Substitutions in a nanobody directed at lysyl-tRNA ligase

A phenylalanine projects from a helix of lysyl-tRNA ligase from Halobacteria, within a site formed by helices and loops carrying both polar and nonpolar side chains. Every structure and effect described here is predicted, and none comes from a measurement.

Target sequence: MTDLPDAEFDDDTGRALDELADVVEAGHGGEAIQSEIFETAREHDLDPGDLFTAGYRLFFDTDQGPKLGPFLAELDREFVVRRLRREG

Starting nanobody sequence: QVQLQQSGGGLVQAGGSLRLSCAASGRTSSIAVVGWFRQAPGKEREFVGGIRFSDSKTTYADSVRGRFTISRDDAKATVYLQMNSLKPEDTAVYYCATSPYDYLGYNYGAFDIWGQGTQVTVSS

Predicted starting complex, target first:
Amino acid sequence: MTDLPDAEFDDDTGRALDELADVVEAGHGGEAIQSEIFETAREHDLDPGDLFTAGYRLFFDTDQGPKLGPFLAELDREFVVRRLRREG
Amino acid sequence: QVQLQQSGGGLVQAGGSLRLSCAASGRTSSIAVVGWFRQAPGKEREFVGGIRFSDSKTTYADSVRGRFTISRDDAKATVYLQMNSLKPEDTAVYYCATSPYDYLGYNYGAFDIWGQGTQVTVSS
């Protein structure tokens, strides 16, 4: 595995990413994951764009990217969960 | 489910104006936001502006603020992009896109349904 970007997030974004990881770990489909990005951001009083951007930085090293839910659902689940939890 | 049909592009001289249309059909009541994006050759698709249907709030990228205006005609299920004071750097394929989420933002990955694209070419 080549280097993936390290990114630091504030506590609220980190908790939101952890919650998103739980959705992915549970085996939900790509549209459910996409929908959860908006719901989780709302629950943590975050701009949904910040959570999208966090995901793009973790998986693409960019600030923009494709529809994130379906993209994540096509990747190896264990890898996605570790990444969202910032465990490598 | 939702289909978007675009029209109104073409070739125009710098300083000129064009109006792009984005007509929605199907389950149009599910649309919460319409966004306009553009993509120049070799560039990533970038946000131009958008409108949130719940309160008609609009937002625009800095590069077009004051020159472009988004409006809607609910009876025709159509959103317009009025482009004034066009510059050669506005040359791109323009896309409209919809989102069912009541969030007006710049991430093209947050949008579900996309129009087919309309070429706008601004000559000097």
């Amino acid at each position: 595995m080549t280097d993936l970007p390290d990114a630091e997030f504030d506590d609220d974004t980190g908790r939101a990413l952890d919650e998103l990881a739980d959705v992915v770990e549970a085996g939900h489909g790509g549209e459910a994951i996409q929908s959860e990005i908006f719901e989780t951001a709302r629950e943590h009083d975050l701009d949904p764009g910040d959570l999208f951007t966090a995901g793009y930085r973790l998986f693409f090293d960019t600030d923009q990217g494709p529809k994130l839910g379906p993209f994540l659902a096509e990747l190896d689940r264990e890898f996605v969960v570790r990444r969202l939890r910032r465990e490598g | 489910q939702v289909q978007l049909q675009q029209s109104g592009g073409g070739l125009v001289q710098a300083g000129g104006s064009l109006r792009l249309s984005c007509a929605a059909s199907g389950r149009t009541s599910s649309i919460a936001v319409v966004g306009w994006f553009r993509q120049a050759p070799g560039k990533e698709r970038e946000f131009v502006g958008g409108i949130r249907f719940s309160d008609s709030k609009t937002t625009y990228a800095d590069s077009v603020r004051g020159r472009f205006t988004i409006s809607r005609d609910d009876a025709k299920a159509t959103v317009y992009l009025q482009m004034n004071s066009l510059k050669p750097e506005d040359t791109a394929v323009y896309y409209c896109a919809t989102s069912p989420y009541d969030y007006l933002g710049y991430n093209y990955g947050a949008f579900d349904i996309w129009g087919q694209g309309t070429q706008v070419t601004v000559s000097s």

Numbering is sequential along each chain, not by an antibody scheme. The starting nanobody, which is the first working design, meets the target through its CDR3 loop. All substitutions fall in this loop, at binder positions 101 to 112; residues numbered 31 to 68, including that phenylalanine, F38, belong to the target.

The first mutant combines N107->D and G109->Q. N107 rests against target F52, while the G109 backbone hydrogen-bonds to Q34 and the G65 backbone. The mutant is dropped, as it is predicted to bind far worse. No reliable pose emerges, but glutamine may not fit where the two backbones meet.

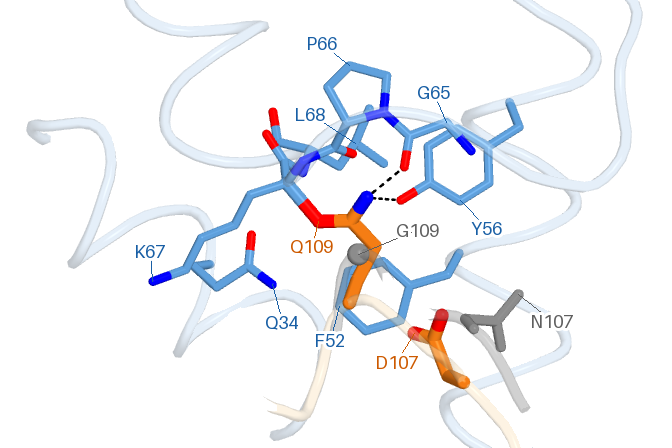
G109->Q and N107->D near target Q34, F52 and G65, with old side chains gray, new ones orange and target residues blue. Throughout, dashed lines are the polar contacts of just the one model drawn; the discussion ignores those that don't recur across predictions.

N107->G and Y108->S alter the residue against F52 and a tyrosine that lies along target Q64 and G65, bonding to Q64 through its backbone. Against the target, this mutant is predicted to perform far worse than the working design. Its placement is uncertain; both replacements are smaller and probably give up contact surface.

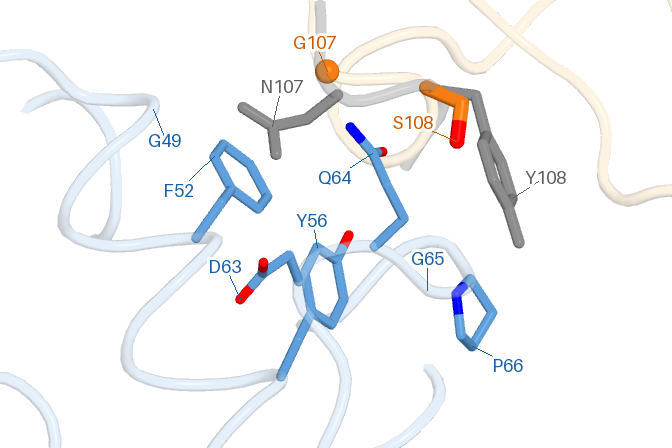
Y108->S and N107->G, overlaid on the earlier pose beside target F52, Q64 and G65.

Y108->T replaces the same tyrosine, and F111->L changes a residue that only grazes target K67. With these substitutions, predicted affinity decreases. The new contacts cannot be assigned, though threonine may be too short to cover Q64 and G65 as a ring does.

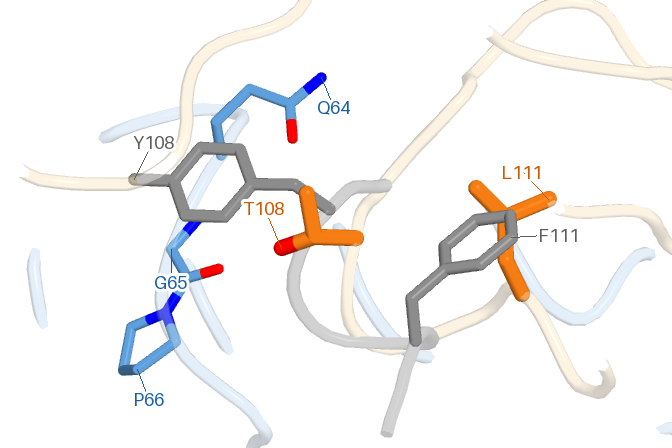
Y108->T and F111->L with target Q64, G65 and P66.

Y106->G changes a residue whose backbone bonds to Q64, and D112->Y replaces the salt-bridge partner of K67. This mutant is discarded, with far weaker modelled binding. It has no dependable pose. Loss of the charge pair is a plausible cause, and glycine may also loosen the loop.

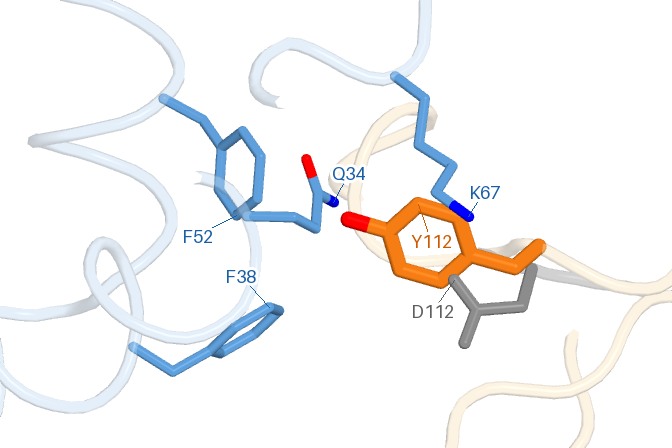
D112->Y, overlaid on the earlier pose near target Q34, F38 and K67.

Y101->T removes a ring lying against target S35 and F38, while G109->L adds a side chain at the backbone contact with Q34 and G65. The mutant's computed performance falls far below that of the working design. The binding geometry is unresolved, but crowding at position 109 could again be responsible.

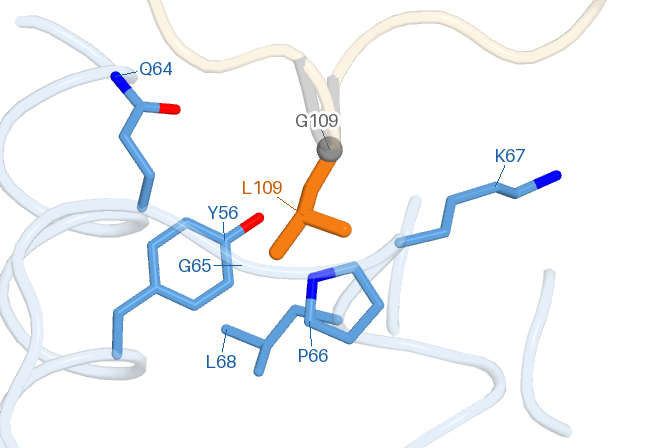
G109->L, overlaid on the earlier pose beside target Y56, G65 and P66.

Y103->E is paired with F111->K, at the edge of K67. Y103 contacts target F38, D47, P48 and G49, and hydrogen-bonds to D47 and the G49 backbone. Affinity is expected to fall sharply. No convincing complex forms in the prediction, perhaps because a broad ring is lost and like charges are brought toward both D47 and K67.

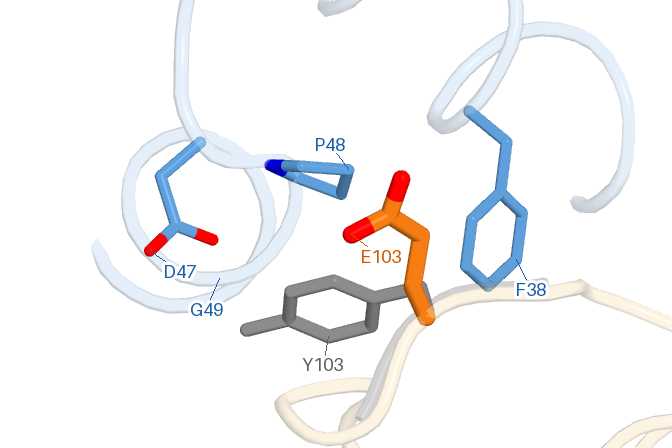
Y103->E, overlaid on the earlier pose among target F38, D47, P48 and G49.

Y103->W enlarges the ring on that same patch, and N107->L makes the residue against F52 nonpolar. This mutant is predicted to bind better and is kept as the working design. W103 retains the tyrosine's packing partners and a hydrogen bond to D47, though not the bond to G49. L107 reaches G49 and Q64 as well as F52. More buried nonpolar surface probably explains the gain, which cannot be credited to either substitution alone.

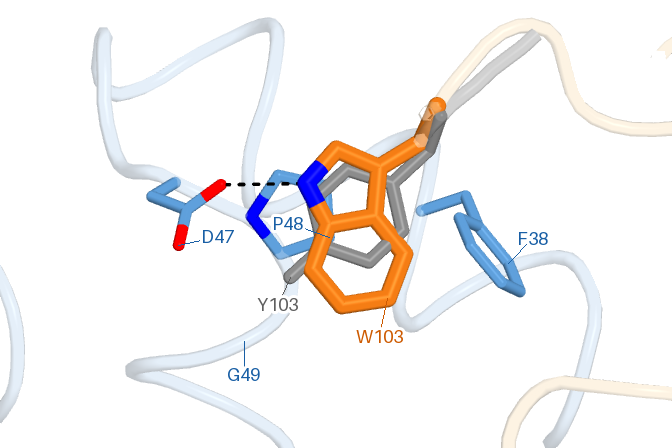
Y103->W with target F38, D47, P48 and G49.

Y108->E replaces the ring along Q64 and G65, and A110->L enlarges a residue touching F52. Against the target, the mutant is modelled as worse than the working design. E108 keeps the backbone bond to Q64 but loses the packing, and L110 still touches only F52. Elsewhere, Y101 shifts from S35 to Q34, the D102 and Y106 backbones gain bonds to R42 and Q64 respectively, L107 leaves Q64, and D112 moves clear of the like-charged E31. The lost packing around Q64 appears to outweigh the gains.

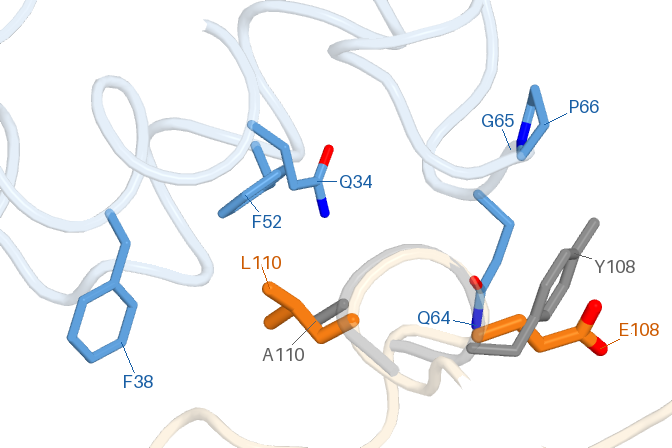
Y108->E and A110->L near target F38, F52, Q64 and G65.

Y101->L and W103->I exchange two rings for branched side chains, one against S35 and F38, the other on the patch around F38 and D47. Predicted affinity drops steeply. The mutant cannot be placed reliably; isoleucine lacks both a flat face and a side-chain donor for D47, which probably matters.

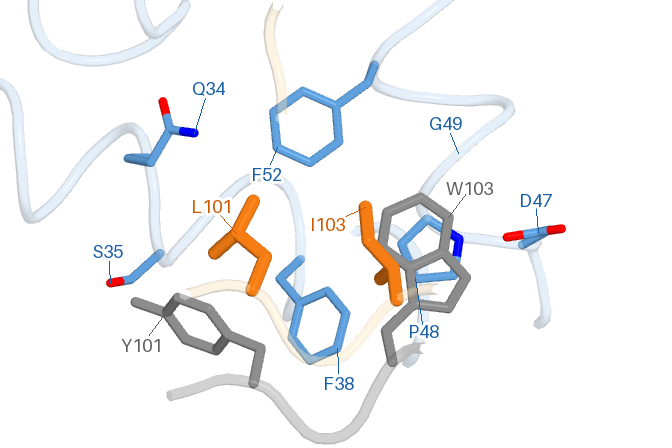
W103->I and Y101->L near target S35, F38, D47 and P48.

Y106->F removes a hydroxyl from a residue that now only brushes Q64, and G109->K replaces the glycine bonded to Q34 and G65. The mutant is set aside, being predicted to bind far worse. Its pose is undetermined, but the long lysine seems a likelier cause than the modest change at 106.

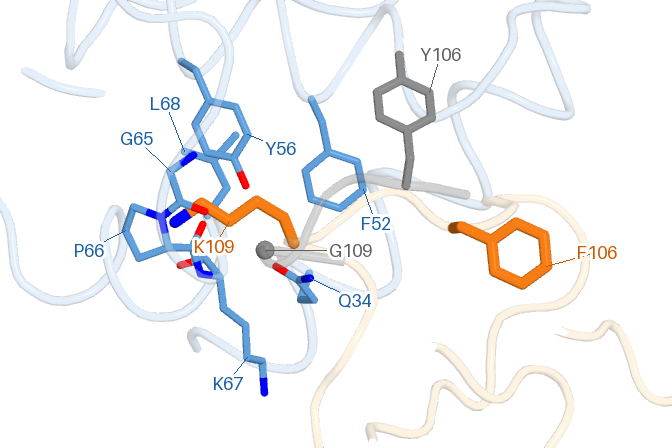
G109->K and Y106->F, overlaid on the earlier pose near target Q34, G65 and K67.

Y101->D puts an acid in place of the ring against S35 and F38, and F111->Y adds a hydroxyl at the margin of K67. In the prediction this mutant outperforms the working design, and so replaces it. D101 still touches F38 and forms a salt bridge with target R42, A110 regains a contact with F38, and Y111 remains peripheral. The new charge pair is the likeliest reason, although the two substitutions are not tested separately.

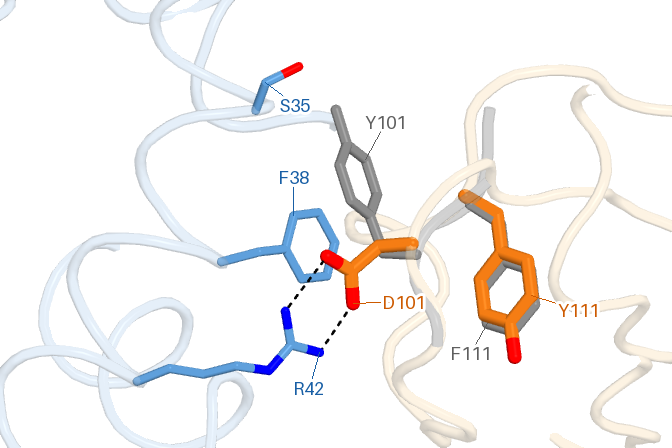
Y101->D and F111->Y with target S35, F38 and R42.

L107->E places a charge where leucine meets G49, F52 and Q64, and G109->Q alters the glycine that still bonds to Q34. With this pair, affinity is expected to decrease greatly. No trustworthy contacts are available; burying a carboxylate against F52 and crowding position 109 could both contribute.

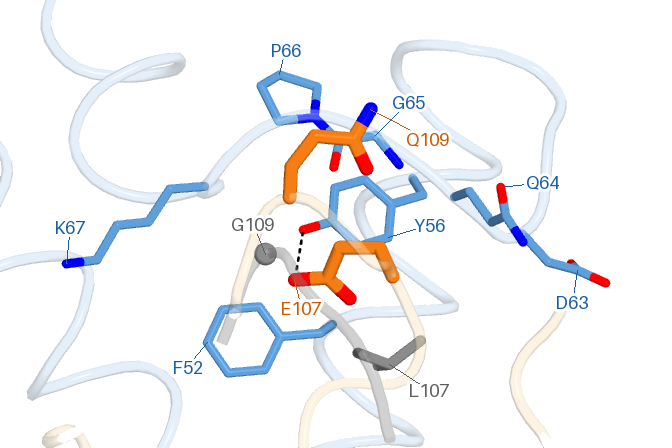
L107->E and G109->Q near target F52, Q64 and G65.

Y108->N and Y111->K replace the ring covering Q64 and G65 and the one skimming K67. The mutant is rejected, with far poorer computed binding. Its arrangement is unclear, but asparagine probably covers less of the target loop, and lysine may repel K67.

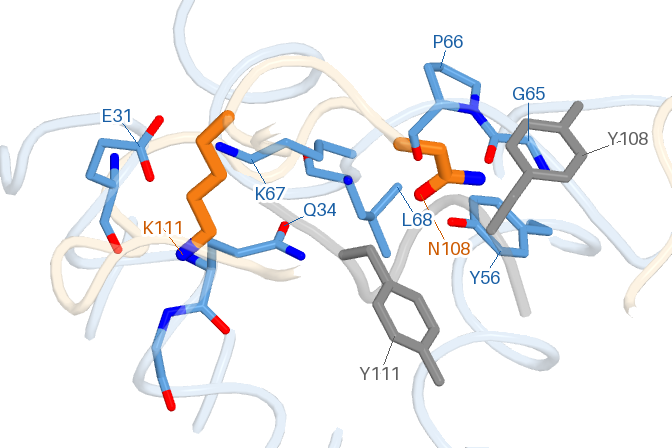
Y108->N and Y111->K, overlaid on the earlier pose near target E31, G65 and K67.

G109->N changes the glycine at Q34, and D112->Y removes an acid that pairs with K67 but also lies near E31. Against the target, this mutant is predicted to fare far worse than the working design. It yields no credible pose. Any relief from E31 is presumably outweighed by the lost salt bridge, the added bulk at 109, or both.

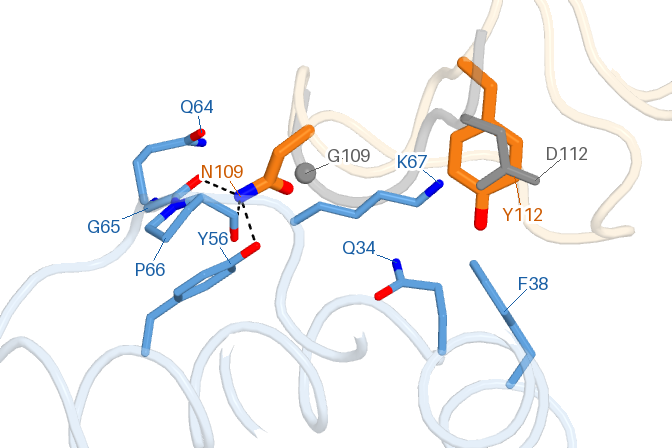
G109->N and D112->Y near target Q34, G65 and K67.

D102->N neutralizes a residue in marginal contact with R42, and W103->F shrinks the ring on F38, D47, P48 and G49. Modelled affinity declines markedly. Contacts cannot be read with confidence, but phenylalanine cannot donate the side-chain hydrogen bond to D47, suggesting that an aromatic ring alone may not suffice.

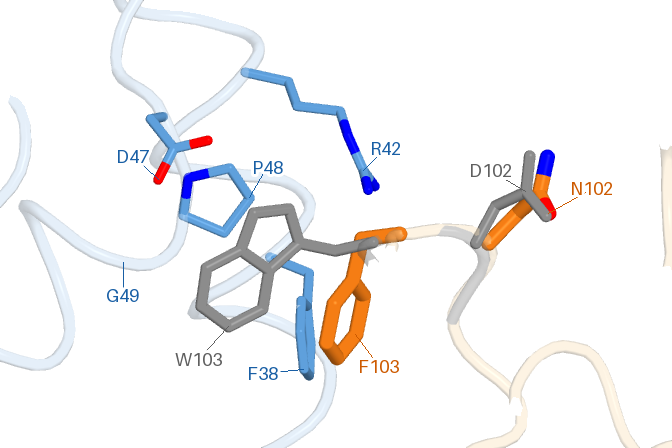
W103->F and D102->N, overlaid on the earlier pose near target F38, R42 and D47.

L107->E, at the contact with G49, F52 and Q64, is combined with G109->S, at the backbone bond to Q34. The mutant is dropped, its predicted binding being far worse. With no settled pose, the cause stays open: even serine may be too large at 109, or the glutamate alone may account for the loss.

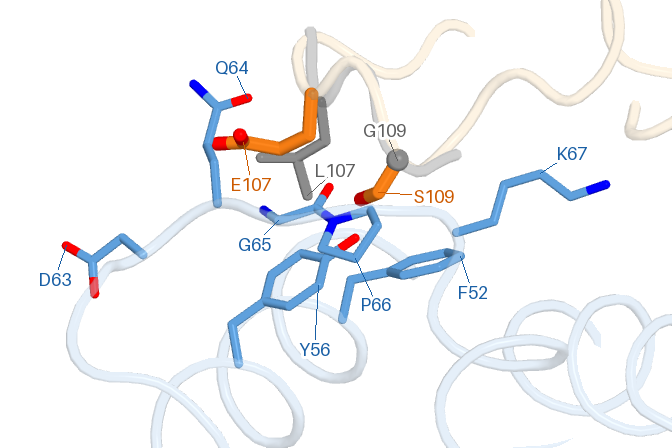
L107->E and G109->S, overlaid on the earlier pose near target F52, Q64 and G65.

The best design overall carries Y101->D, Y103->W, N107->L and F111->Y. It is predicted to bind far better than the starting nanobody, and its interface is modelled with moderate confidence.

Final nanobody sequence: QVQLQQSGGGLVQAGGSLRLSCAASGRTSSIAVVGWFRQAPGKEREFVGGIRFSDSKTTYADSVRGRFTISRDDAKATVYLQMNSLKPEDTAVYYCATSPDDWLGYLYGAYDIWGQGTQVTVSS

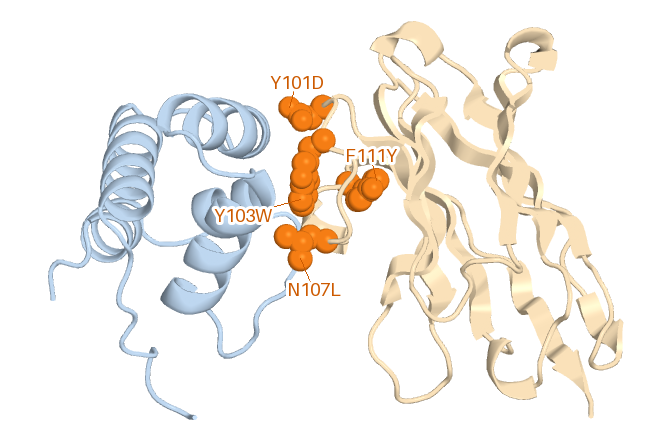
The final complex, with the target pale blue, the binder pale orange and side chains that differ from the start as orange spheres.

The predictions favor a CDR3 that covers target F38 and F52, with salt bridges flanking that nonpolar contact. Binder position 103 suits a large ring able to hydrogen-bond to D47, position 107 a nonpolar side chain such as leucine against F52, and position 108 a tyrosine along Q64 and G65. Glycine at 109 offers its backbone to Q34, and alanine at 110 is enough to touch both phenylalanines. Aspartates at 101 and 112 pair with target R42 and K67.

The predictions disfavor adding a side chain at 109, placing acids at 103 or 107, removing the ring at 108, and replacing the acid at 112 with tyrosine. Mutants that lose the ring at 111 also fare poorly, though its slight contact does not explain why. Because every mutant carries two substitutions, each of these single-position preferences remains an inference.